# Supplementary Note: Stepwise mutation of a minibinder against a DUF5678 domain-containing protein

The target is a DUF5678 domain-containing protein from Archaea.

Target sequence: MGKIKVPEGFWDDQEWGFRYHTKLLEKYRDEWIAIVNREVVAAGKDLGKVEEVAKKKTGRDPAVMFVESGTHIY

Starting binder sequence: MENEELKIEFEEFMKEAREFVEKTAERMLKRRGSLSEEEIAEIIFFVRRIRRNLFAYLKGKFEKLGVKDEVFEEFMEEFKKNQ

This is the structural model for those sequences.
Amino acid sequence: MGKIKVPEGFWDDQEWGFRYHTKLLEKYRDEWIAIVNREVVAAGKDLGKVEEVAKKKTGRDPAVMFVESGTHIY
Amino acid sequence: MENEELKIEFEEFMKEAREFVEKTAERMLKRRGSLSEEEIAEIIFFVRRIRRNLFAYLKGKFEKLGVKDEVFEEFMEEFKKNQ
């Protein structure tokens, strides 16, 4: 069973999240975010809870990403 | 025992993550025509951020499952040996 198998679309949503990381920091600094279809649908400090909320909202398992406060210099 | 299925899933995640990082790095290099020191440093920092994030995700999933850090570290060490 896929206890840590990634959901469909996970890597596409991860790419979206990394691309817009600087903008996401404005709102989600140092939180986990759940991403479904390139949209943030839940956020928080607890990975499991963020996943659960996103699944309830959308009916899908989300991609999740930690929005770490470190950014590129320049 | 019960870690065998988790080990297989761990290895699958690591393979997928490696492919994601490699594909992303290739796109960044292709979009940048020059190889200035600053541009190379940007790509390196970006790739390192992706790897840290995916590592934190995977570690967080192990923690949610109640898996001890020693098991996670053992999987990581074995994975590194097979590289």

All structures and binding effects described here are computed predictions; none has been measured in a laboratory.

## Step 1: F20S + N53Q + A56I + L65F

The first baseline is the starting binder. On its helix 1, F20 packs against target W11, Q14, E15 and F18. On helix 2, N53 touches target F18 and F66 and hydrogen-bonds to the backbone of F66, A56 sits against W32, and L65 against K3. The mutations put a small polar serine at 20, a longer amide at 53, and bulkier side chains at 56 and 65.

The model says F20S + N53Q + A56I + L65F greatly weakens the interface with the target. The baseline stays as it was. None of the four new side chains is placed reliably, so their contacts cannot be compared. Losing the large aromatic at 20 is a plausible part of the cost, but the step does not separate the four mutations.

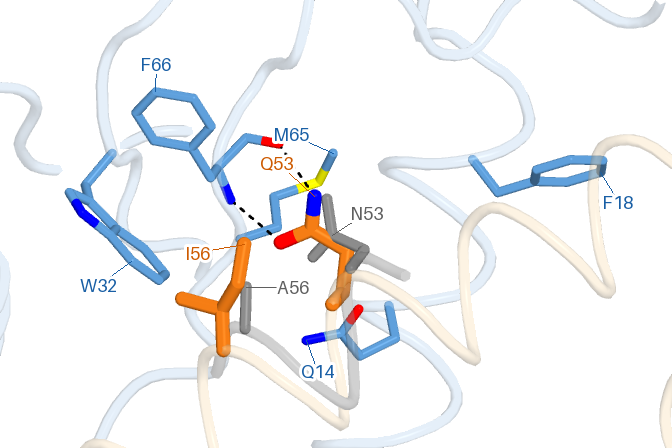
Close-up of N53Q and A56I, with the old side chains in gray, the new ones in orange and target residues Q14, F18, W32, M65 and F66 in blue. Only one of the repeated predictions is pictured each time, with dashes for its possible hydrogen bonds; the text follows the consensus of the predictions, so the two can differ.

## Step 2: R31E + F46D

Binder R31, on helix 1, has no steady contact with the target. F46, on helix 2, packs on target F18. The first mutation reverses a charge, and the second replaces an aromatic ring with a short acid.

Assuming the binder acquires R31E + F46D, the complex with the target is predicted to be more stable. Both mutations enter the baseline. E31 now forms a salt bridge with target R19, while D46 has no steady contact. The new pairing of opposite charges may help, but the contacts do not show why giving up the F46 packing is tolerated.

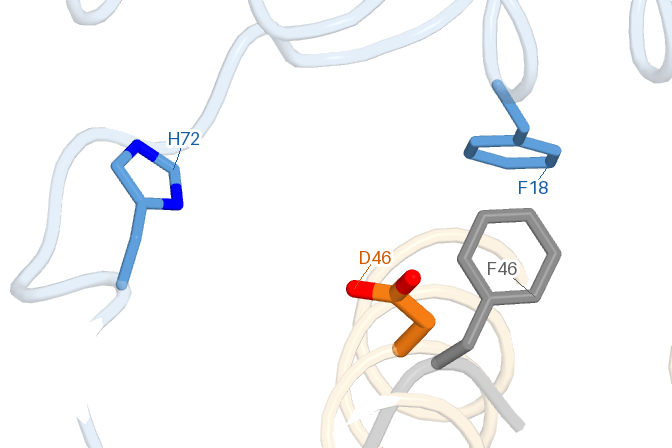
Close-up of F46D, with target residues F18 and H72 drawn.

## Step 3: T24Q + V47L + I50L + G60R

T24, on helix 1, and V47, on helix 2, make no steady contact with the target. Also on helix 2, I50 packs on target F18, and G60 only grazes L47. Three of the mutations lengthen or reshape uncharged side chains, and the fourth gives a bare glycine position a long, positively charged one.

With T24Q + V47L + I50L + G60R introduced, the predicted affinity of the binder for the target rises. All four are carried forward. Q24 now packs on target E15 and F18, L47 brushes F18, and L50 keeps its F18 contact. R60 packs on L47 and E51 and forms a salt bridge with E51, as binder K61 gives up its own. Added reach and a charge matched to E51 probably contribute, though the four effects are not separated.

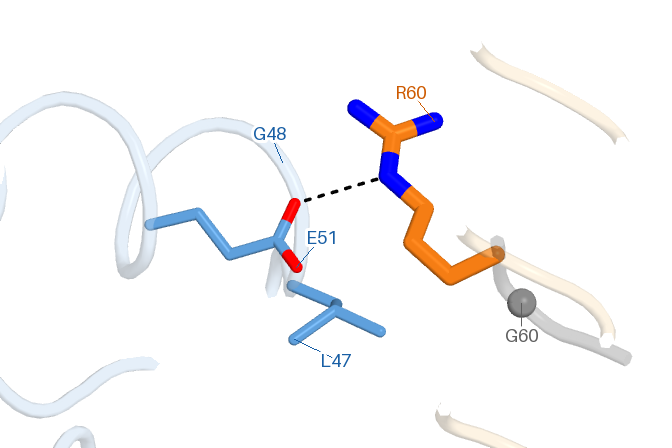
Close-up of G60R, with target residues L47, G48 and E51 drawn.

## Step 4: Q24M + R60N + F62S

Q24 packs on target E15 and F18, and R60 on L47 and E51, with its salt bridge to E51. F62, near the end of helix 2, packs on target I4. The mutations make position 24 nonpolar, remove the charge at 60 and shrink the aromatic at 62 to serine.

Binding-wise, the Q24M + R60N + F62S variant is predicted to be impaired. The baseline is unchanged. M24 keeps both of the old contacts. N60 retains only L47, and S62 touches nothing steadily. The lost charge pair with E51 and the lost nonpolar contact with I4 are the likelier causes, but they arrive together.

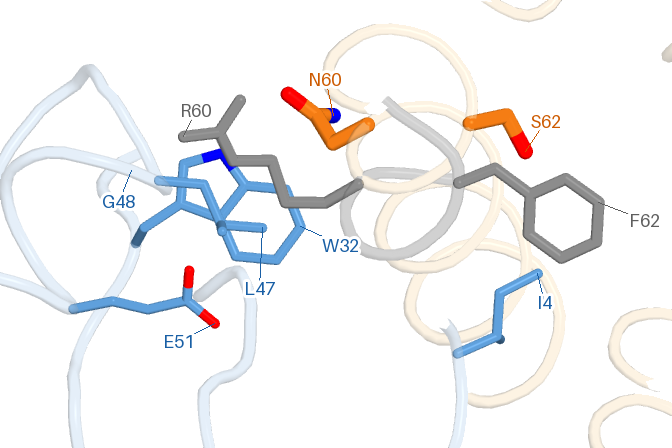
Close-up of R60N and F62S, with target residues I4, W32, L47, G48 and E51 drawn.

## Step 5: F13L + E31A + R49F

On helix 1, F13 packs on target V6, F10 and W11, and E31 pairs with R19. On helix 2, R49 packs on target H21 and E68 and hydrogen-bonds to H21. The mutations remove an aromatic ring, an acid and a base, respectively.

Entry — F13L + E31A + R49F, binder against the target: a large predicted regression from the baseline, which is kept. L13 only grazes I4 and V6, and A31 has no steady contact. F49 actually spreads over F18, H21, M65, E68 and T71. More packing at 49 therefore does not rescue the variant; the lost aromatic contact at 13 is one plausible cause.

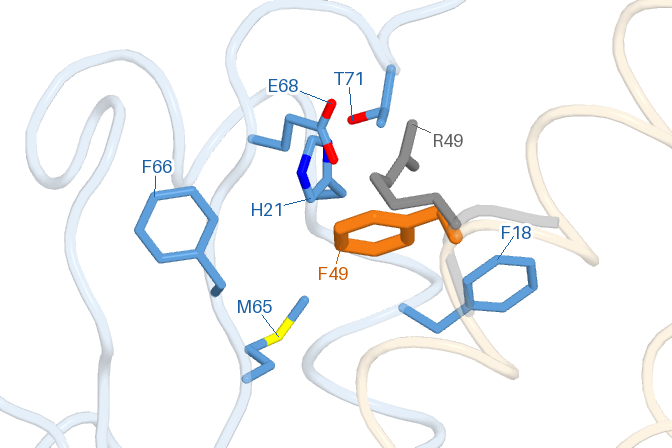
Close-up of R49F, with target residues F18, H21, M65, F66, E68 and T71 drawn.

## Step 6: M28L + R32K

M28, on helix 1, packs on target F18. R32, on the same helix, has no steady contact with the target. Both mutations are conservative: one nonpolar side chain for another, and one positive charge for another.

The model says M28L + R32K leaves the interface with the target about as it was. Neither mutation is adopted. L28 still packs on F18, and K32 still touches nothing steadily. Preserved polarity at 28 and preserved charge at 32 fit the flat result.

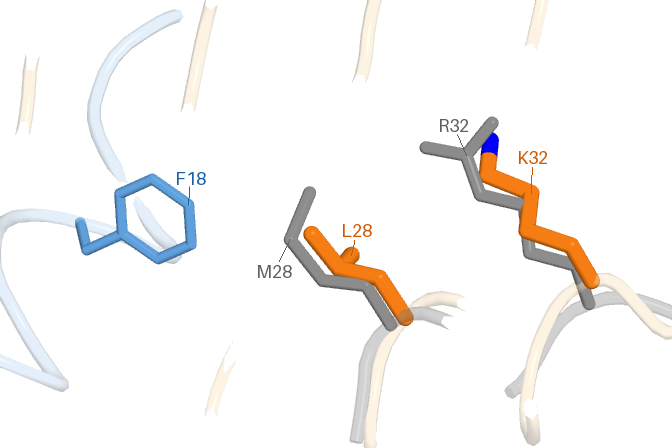
Close-up of M28L, with R32K also shown and target residue F18 drawn.

## Step 7: F13L + F20I + R27Q + A56M

All but one of these positions are on helix 1. F13 packs on target V6, F10 and W11, F20 on W11, Q14 and E15, and R27 forms a salt bridge with E15 while lying close to the like charge of R19. On helix 2, A56 lightly touches W32. The mutations replace two aromatics with aliphatics, neutralize R27 and enlarge A56.

Assuming the binder acquires F13L + F20I + R27Q + A56M, the complex with the target is predicted to be far less stable. The baseline stands. The model gives no dependable placement for the new side chains. Loss of two aromatic rings from the area around target W11 is a reasonable suspicion, not an isolated cause.

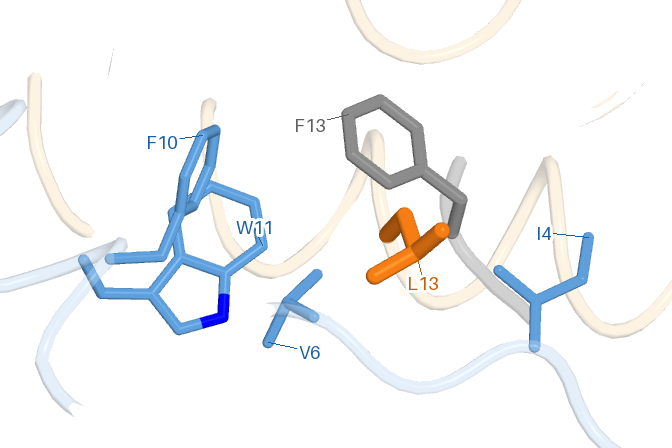
Close-up of F13L, with target residues I4, V6, F10 and W11 drawn.

## Step 8: F10M + M28R + L54I

Binder F10, on helix 1, just grazes target I4, and M28 packs on target F18. L54, on helix 2, packs on target F10, W11 and Q14. The mutations swap an aromatic for methionine, put a positive charge at 28 and move a branch point at 54.

With F10M + M28R + L54I introduced, the predicted affinity of the binder for the target falls. The baseline does not move. M10 and R28 keep the contacts of the residues they replace, while I54 keeps only W11. The salt bridge between binder E31 and target R19 also disappears. A charged side chain against F18 is a less natural match than methionine, which may explain part of the loss.

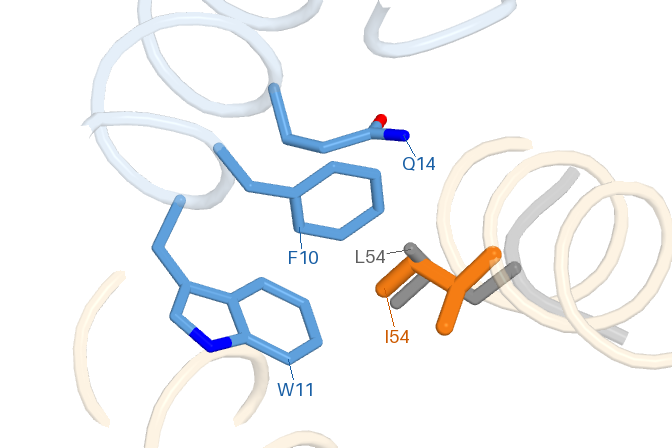
Close-up of L54I, with target residues F10, W11 and Q14 drawn.

## Step 9: A17G + L54I

A17, on helix 1, makes slight contact with target W11. L54 again starts from its packing on target F10, W11 and Q14. One mutation removes a methyl group, and the other repeats the leucine-to-isoleucine change.

Binding-wise, the A17G + L54I variant is predicted to be essentially unchanged. The baseline is kept. G17 still grazes W11, and I54 again holds only W11. The retained nonpolar contact with W11 may be enough at 54, so L54I is unlikely to be the main problem in the previous step.

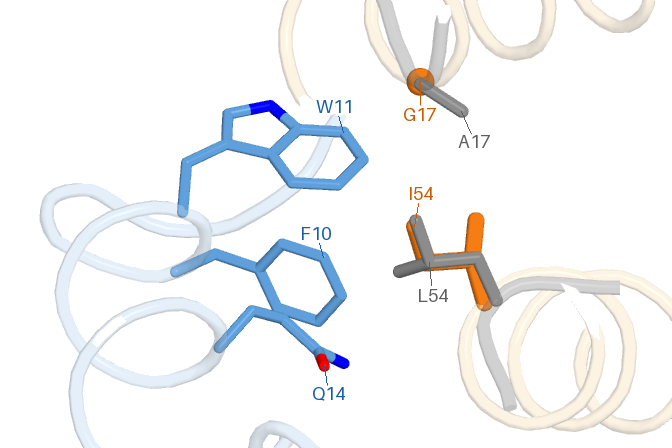
Close-up of L54I and A17G, with target residues F10, W11 and Q14 drawn.

## Step 10: E9L + L54A + L58F

E9, on helix 1, packs on target G2, K3 and I4 and hydrogen-bonds to the backbone of K3 and I4. On helix 2, L54 packs on target F10, W11 and Q14, and L58 on I4. The mutations make position 9 nonpolar, cut back 54 and enlarge 58.

Entry — E9L + L54A + L58F, binder against the target: a large predicted regression from the baseline, which remains in place. L9 keeps only I4, A54 keeps only W11, and F58 still packs on I4. The lost polar contacts at 9 and the smaller side chain at 54 are both plausible contributors.

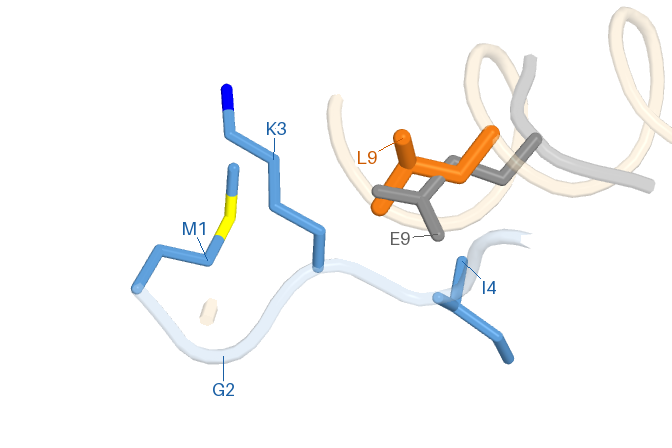
Close-up of E9L, with target residues M1, G2, K3 and I4 drawn.

## Step 11: R32K + L54I + Y57W

R32 has no steady contact, and L54 packs on target F10, W11 and Q14. Y57, on helix 2, packs on target F10 and V64. The new mutation here, Y57W, exchanges one aromatic for a larger one.

The model says R32K + L54I + Y57W strengthens the interface with the target. All three join the baseline. K32 remains out of contact, and I54 packs on W11. W57 reaches P7 as well as F10 and V64, and hydrogen-bonds to the backbone of P62. R32K and L54I each appear in an earlier variant with a flat prediction, so the larger aromatic at 57 is the likeliest source of the gain, though it is not tested alone.

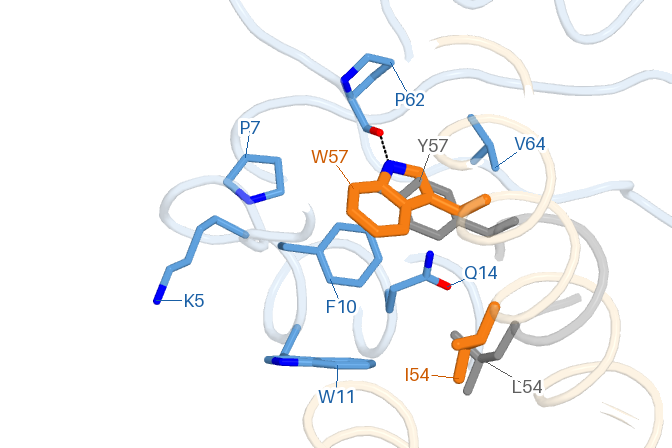
Close-up of Y57W and L54I, with target residues K5, P7, F10, W11, Q14, P62 and V64 drawn.

## Step 12: E5Q + K61R + E77A

E5, on helix 1, grazes target M1. K61, on helix 2, forms a salt bridge with target D61. E77, on helix 3, has no steady contact. Two mutations remove negative charges, and the third keeps a positive one.

Assuming the binder acquires E5Q + K61R + E77A, the complex with the target is predicted to be about as stable as before. The baseline stays. Q5 and A77 make no steady contact, while R61 hydrogen-bonds to the backbone of K3 instead of pairing with D61. The positive charge at 61 is retained, which may help to keep the balance.

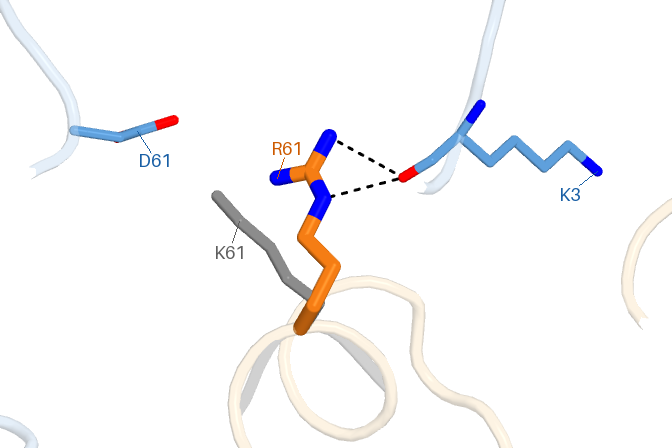
Close-up of K61R, with target residues K3 and D61 drawn.

## Step 13: M1E + E42S + I54F

Binder M1, in the N-terminal loop, packs on target K3. E42, on helix 2, has no steady contact, and I54 packs on target W11. The mutations add a charge at 1, remove one at 42 and place an aromatic ring at 54.

With M1E + E42S + I54F introduced, the predicted affinity of the binder for the target falls sharply. The baseline is retained. E1 loses contact, but S42 gains packing on I73 and Y74 and a hydrogen bond to the backbone of I73, and F54 packs on W11 and Q14. W57 loses P7 and its hydrogen bond to P62. Those losses may matter, but the contacts do not account for so large a drop.

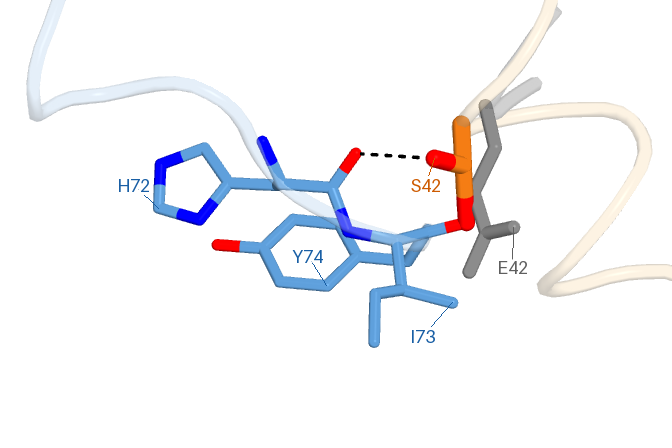
Close-up of E42S, with target residues H72, I73 and Y74 drawn.

## Step 14: R27K + E31Y + R52H

R27 and E31, on helix 1, form salt bridges with target E15 and R19, respectively; R27 also packs on R19. R52, on helix 2, pairs with target E68. The mutations preserve charge at 27 but replace the charged groups at 31 and 52 with rings.

Binding-wise, the R27K + E31Y + R52H variant is predicted to be about unchanged. The baseline stays. K27 keeps the salt bridge with E15, while Y31 and H52 have no steady contact. Keeping the charge at 27 may help; the salt bridges at 31 and 52 do not appear essential in this combination.

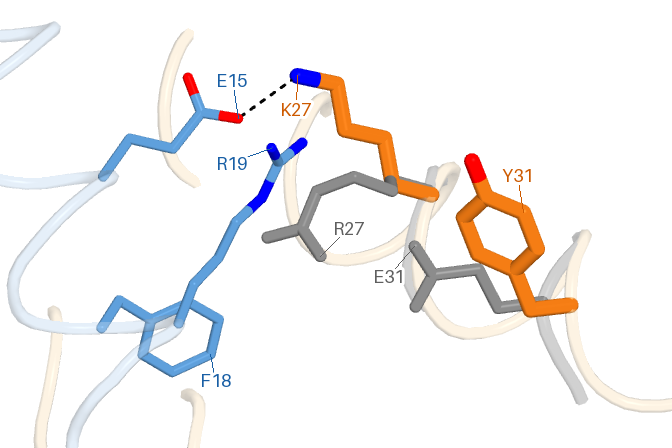
Close-up of R27K and E31Y, with target residues E15, F18 and R19 drawn.

## Step 15: E5Q + K61R

E5 again starts from a slight contact with target M1, and K61 from its salt bridge with target D61. This pair repeats two earlier mutations without the change at 77.

Entry — E5Q + K61R, binder against the target: no meaningful predicted change from the baseline, which is kept. Q5 has no steady contact. R61 packs on I4 and this time keeps the salt bridge with D61. Lysine and arginine carry the same charge, a likely reason they are interchangeable here.

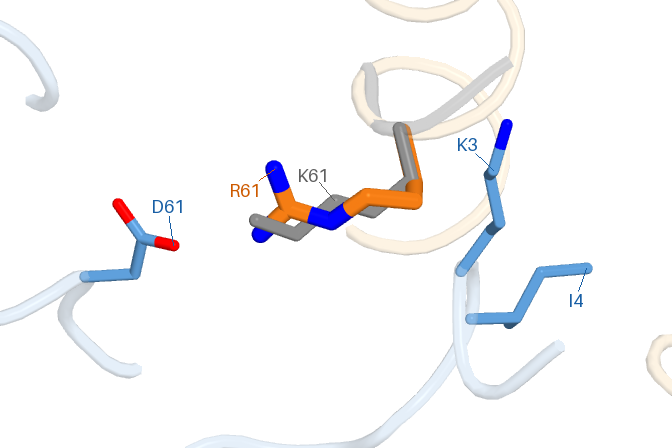
Close-up of K61R, with target residues K3, I4 and D61 drawn.

## Step 16: F20L + R49L + R60W + K61M

F20 packs on target W11, Q14 and E15. On helix 2, R49 packs on H21 and E68, R60 packs on L47 and E51 with a salt bridge to E51, and K61 pairs with D61. The mutations remove one aromatic and three positive charges.

The model says F20L + R49L + R60W + K61M greatly weakens the interface with the target. None is adopted. L20 keeps W11 and E15, L49 only grazes its old partners, and M61 loses contact. W60 packs on L47, G48 and E51 but cannot form the salt bridge. Leaving the acidic E51 and D61 without these partners is a likely contributor.

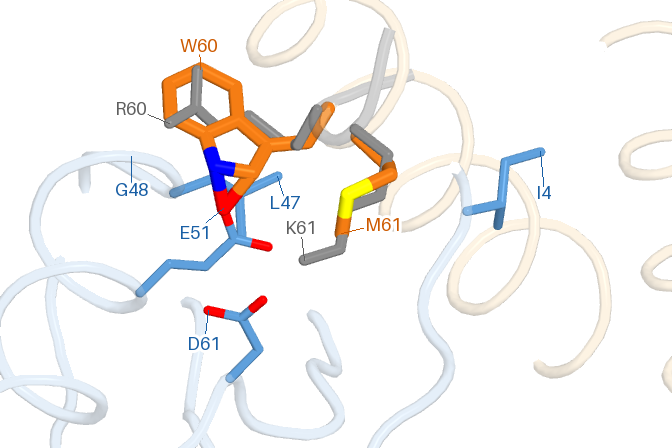
Close-up of R60W and K61M, with target residues I4, L47, G48, E51 and D61 drawn.

## Final design

The overall best is the baseline set at step 11. It carries T24Q, R31E, R32K, F46D, V47L, I50L, L54I, Y57W and G60R, and is predicted to bind far better than the starting binder.

Final binder sequence: MENEELKIEFEEFMKEAREFVEKQAERMLKEKGSLSEEEIAEIIFDLRRLRRNIFAWLKRKFEKLGVKDEVFEEFMEEFKKNQ

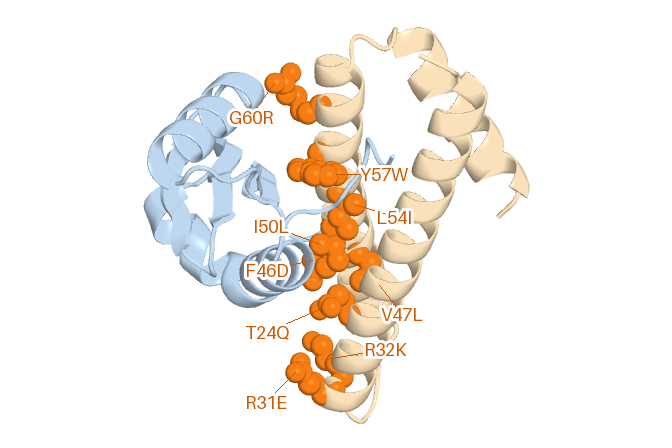
The whole final complex, with the target in pale blue, the binder in pale orange and the side chains that differ from the start as orange spheres.

## What this target wants from a binder

The predictions favor large nonpolar side chains on the binder's two main helices, facing the target's W11 and F18 and the nearby F10 and I4. F13 and F20 look important: every variant that replaces either one is predicted to be far worse, though always alongside other mutations. At 54, isoleucine serves as well as leucine, while alanine and phenylalanine occur only in much weaker combinations. Tryptophan at 57 is the favored aromatic, and nonpolar residues suit 28, 50 and 62.

Around this core, charge should be matched to the target. A positive side chain is favored at 60 to face E51 and at 61 to face D61, where lysine and arginine perform alike. Position 27 tolerates lysine or arginine opposite E15. R49 is best kept, since both nonpolar replacements fall in much weaker variants. E9 merits keeping for its hydrogen bonds to the target backbone. The charge pairs at 31 and 52 seem more negotiable.

The predictions advise against trimming the aromatics at 13 and 20, enlarging A56 beside W32, or trading the positive charges at 60 and 61 for neutral side chains. Extra packing is no substitute: phenylalanine at 49 and tryptophan at 60 both gain contacts in variants predicted to be far worse. Because most of these mutations are tested in groups, each preference is a guide to the next design, not a settled rule.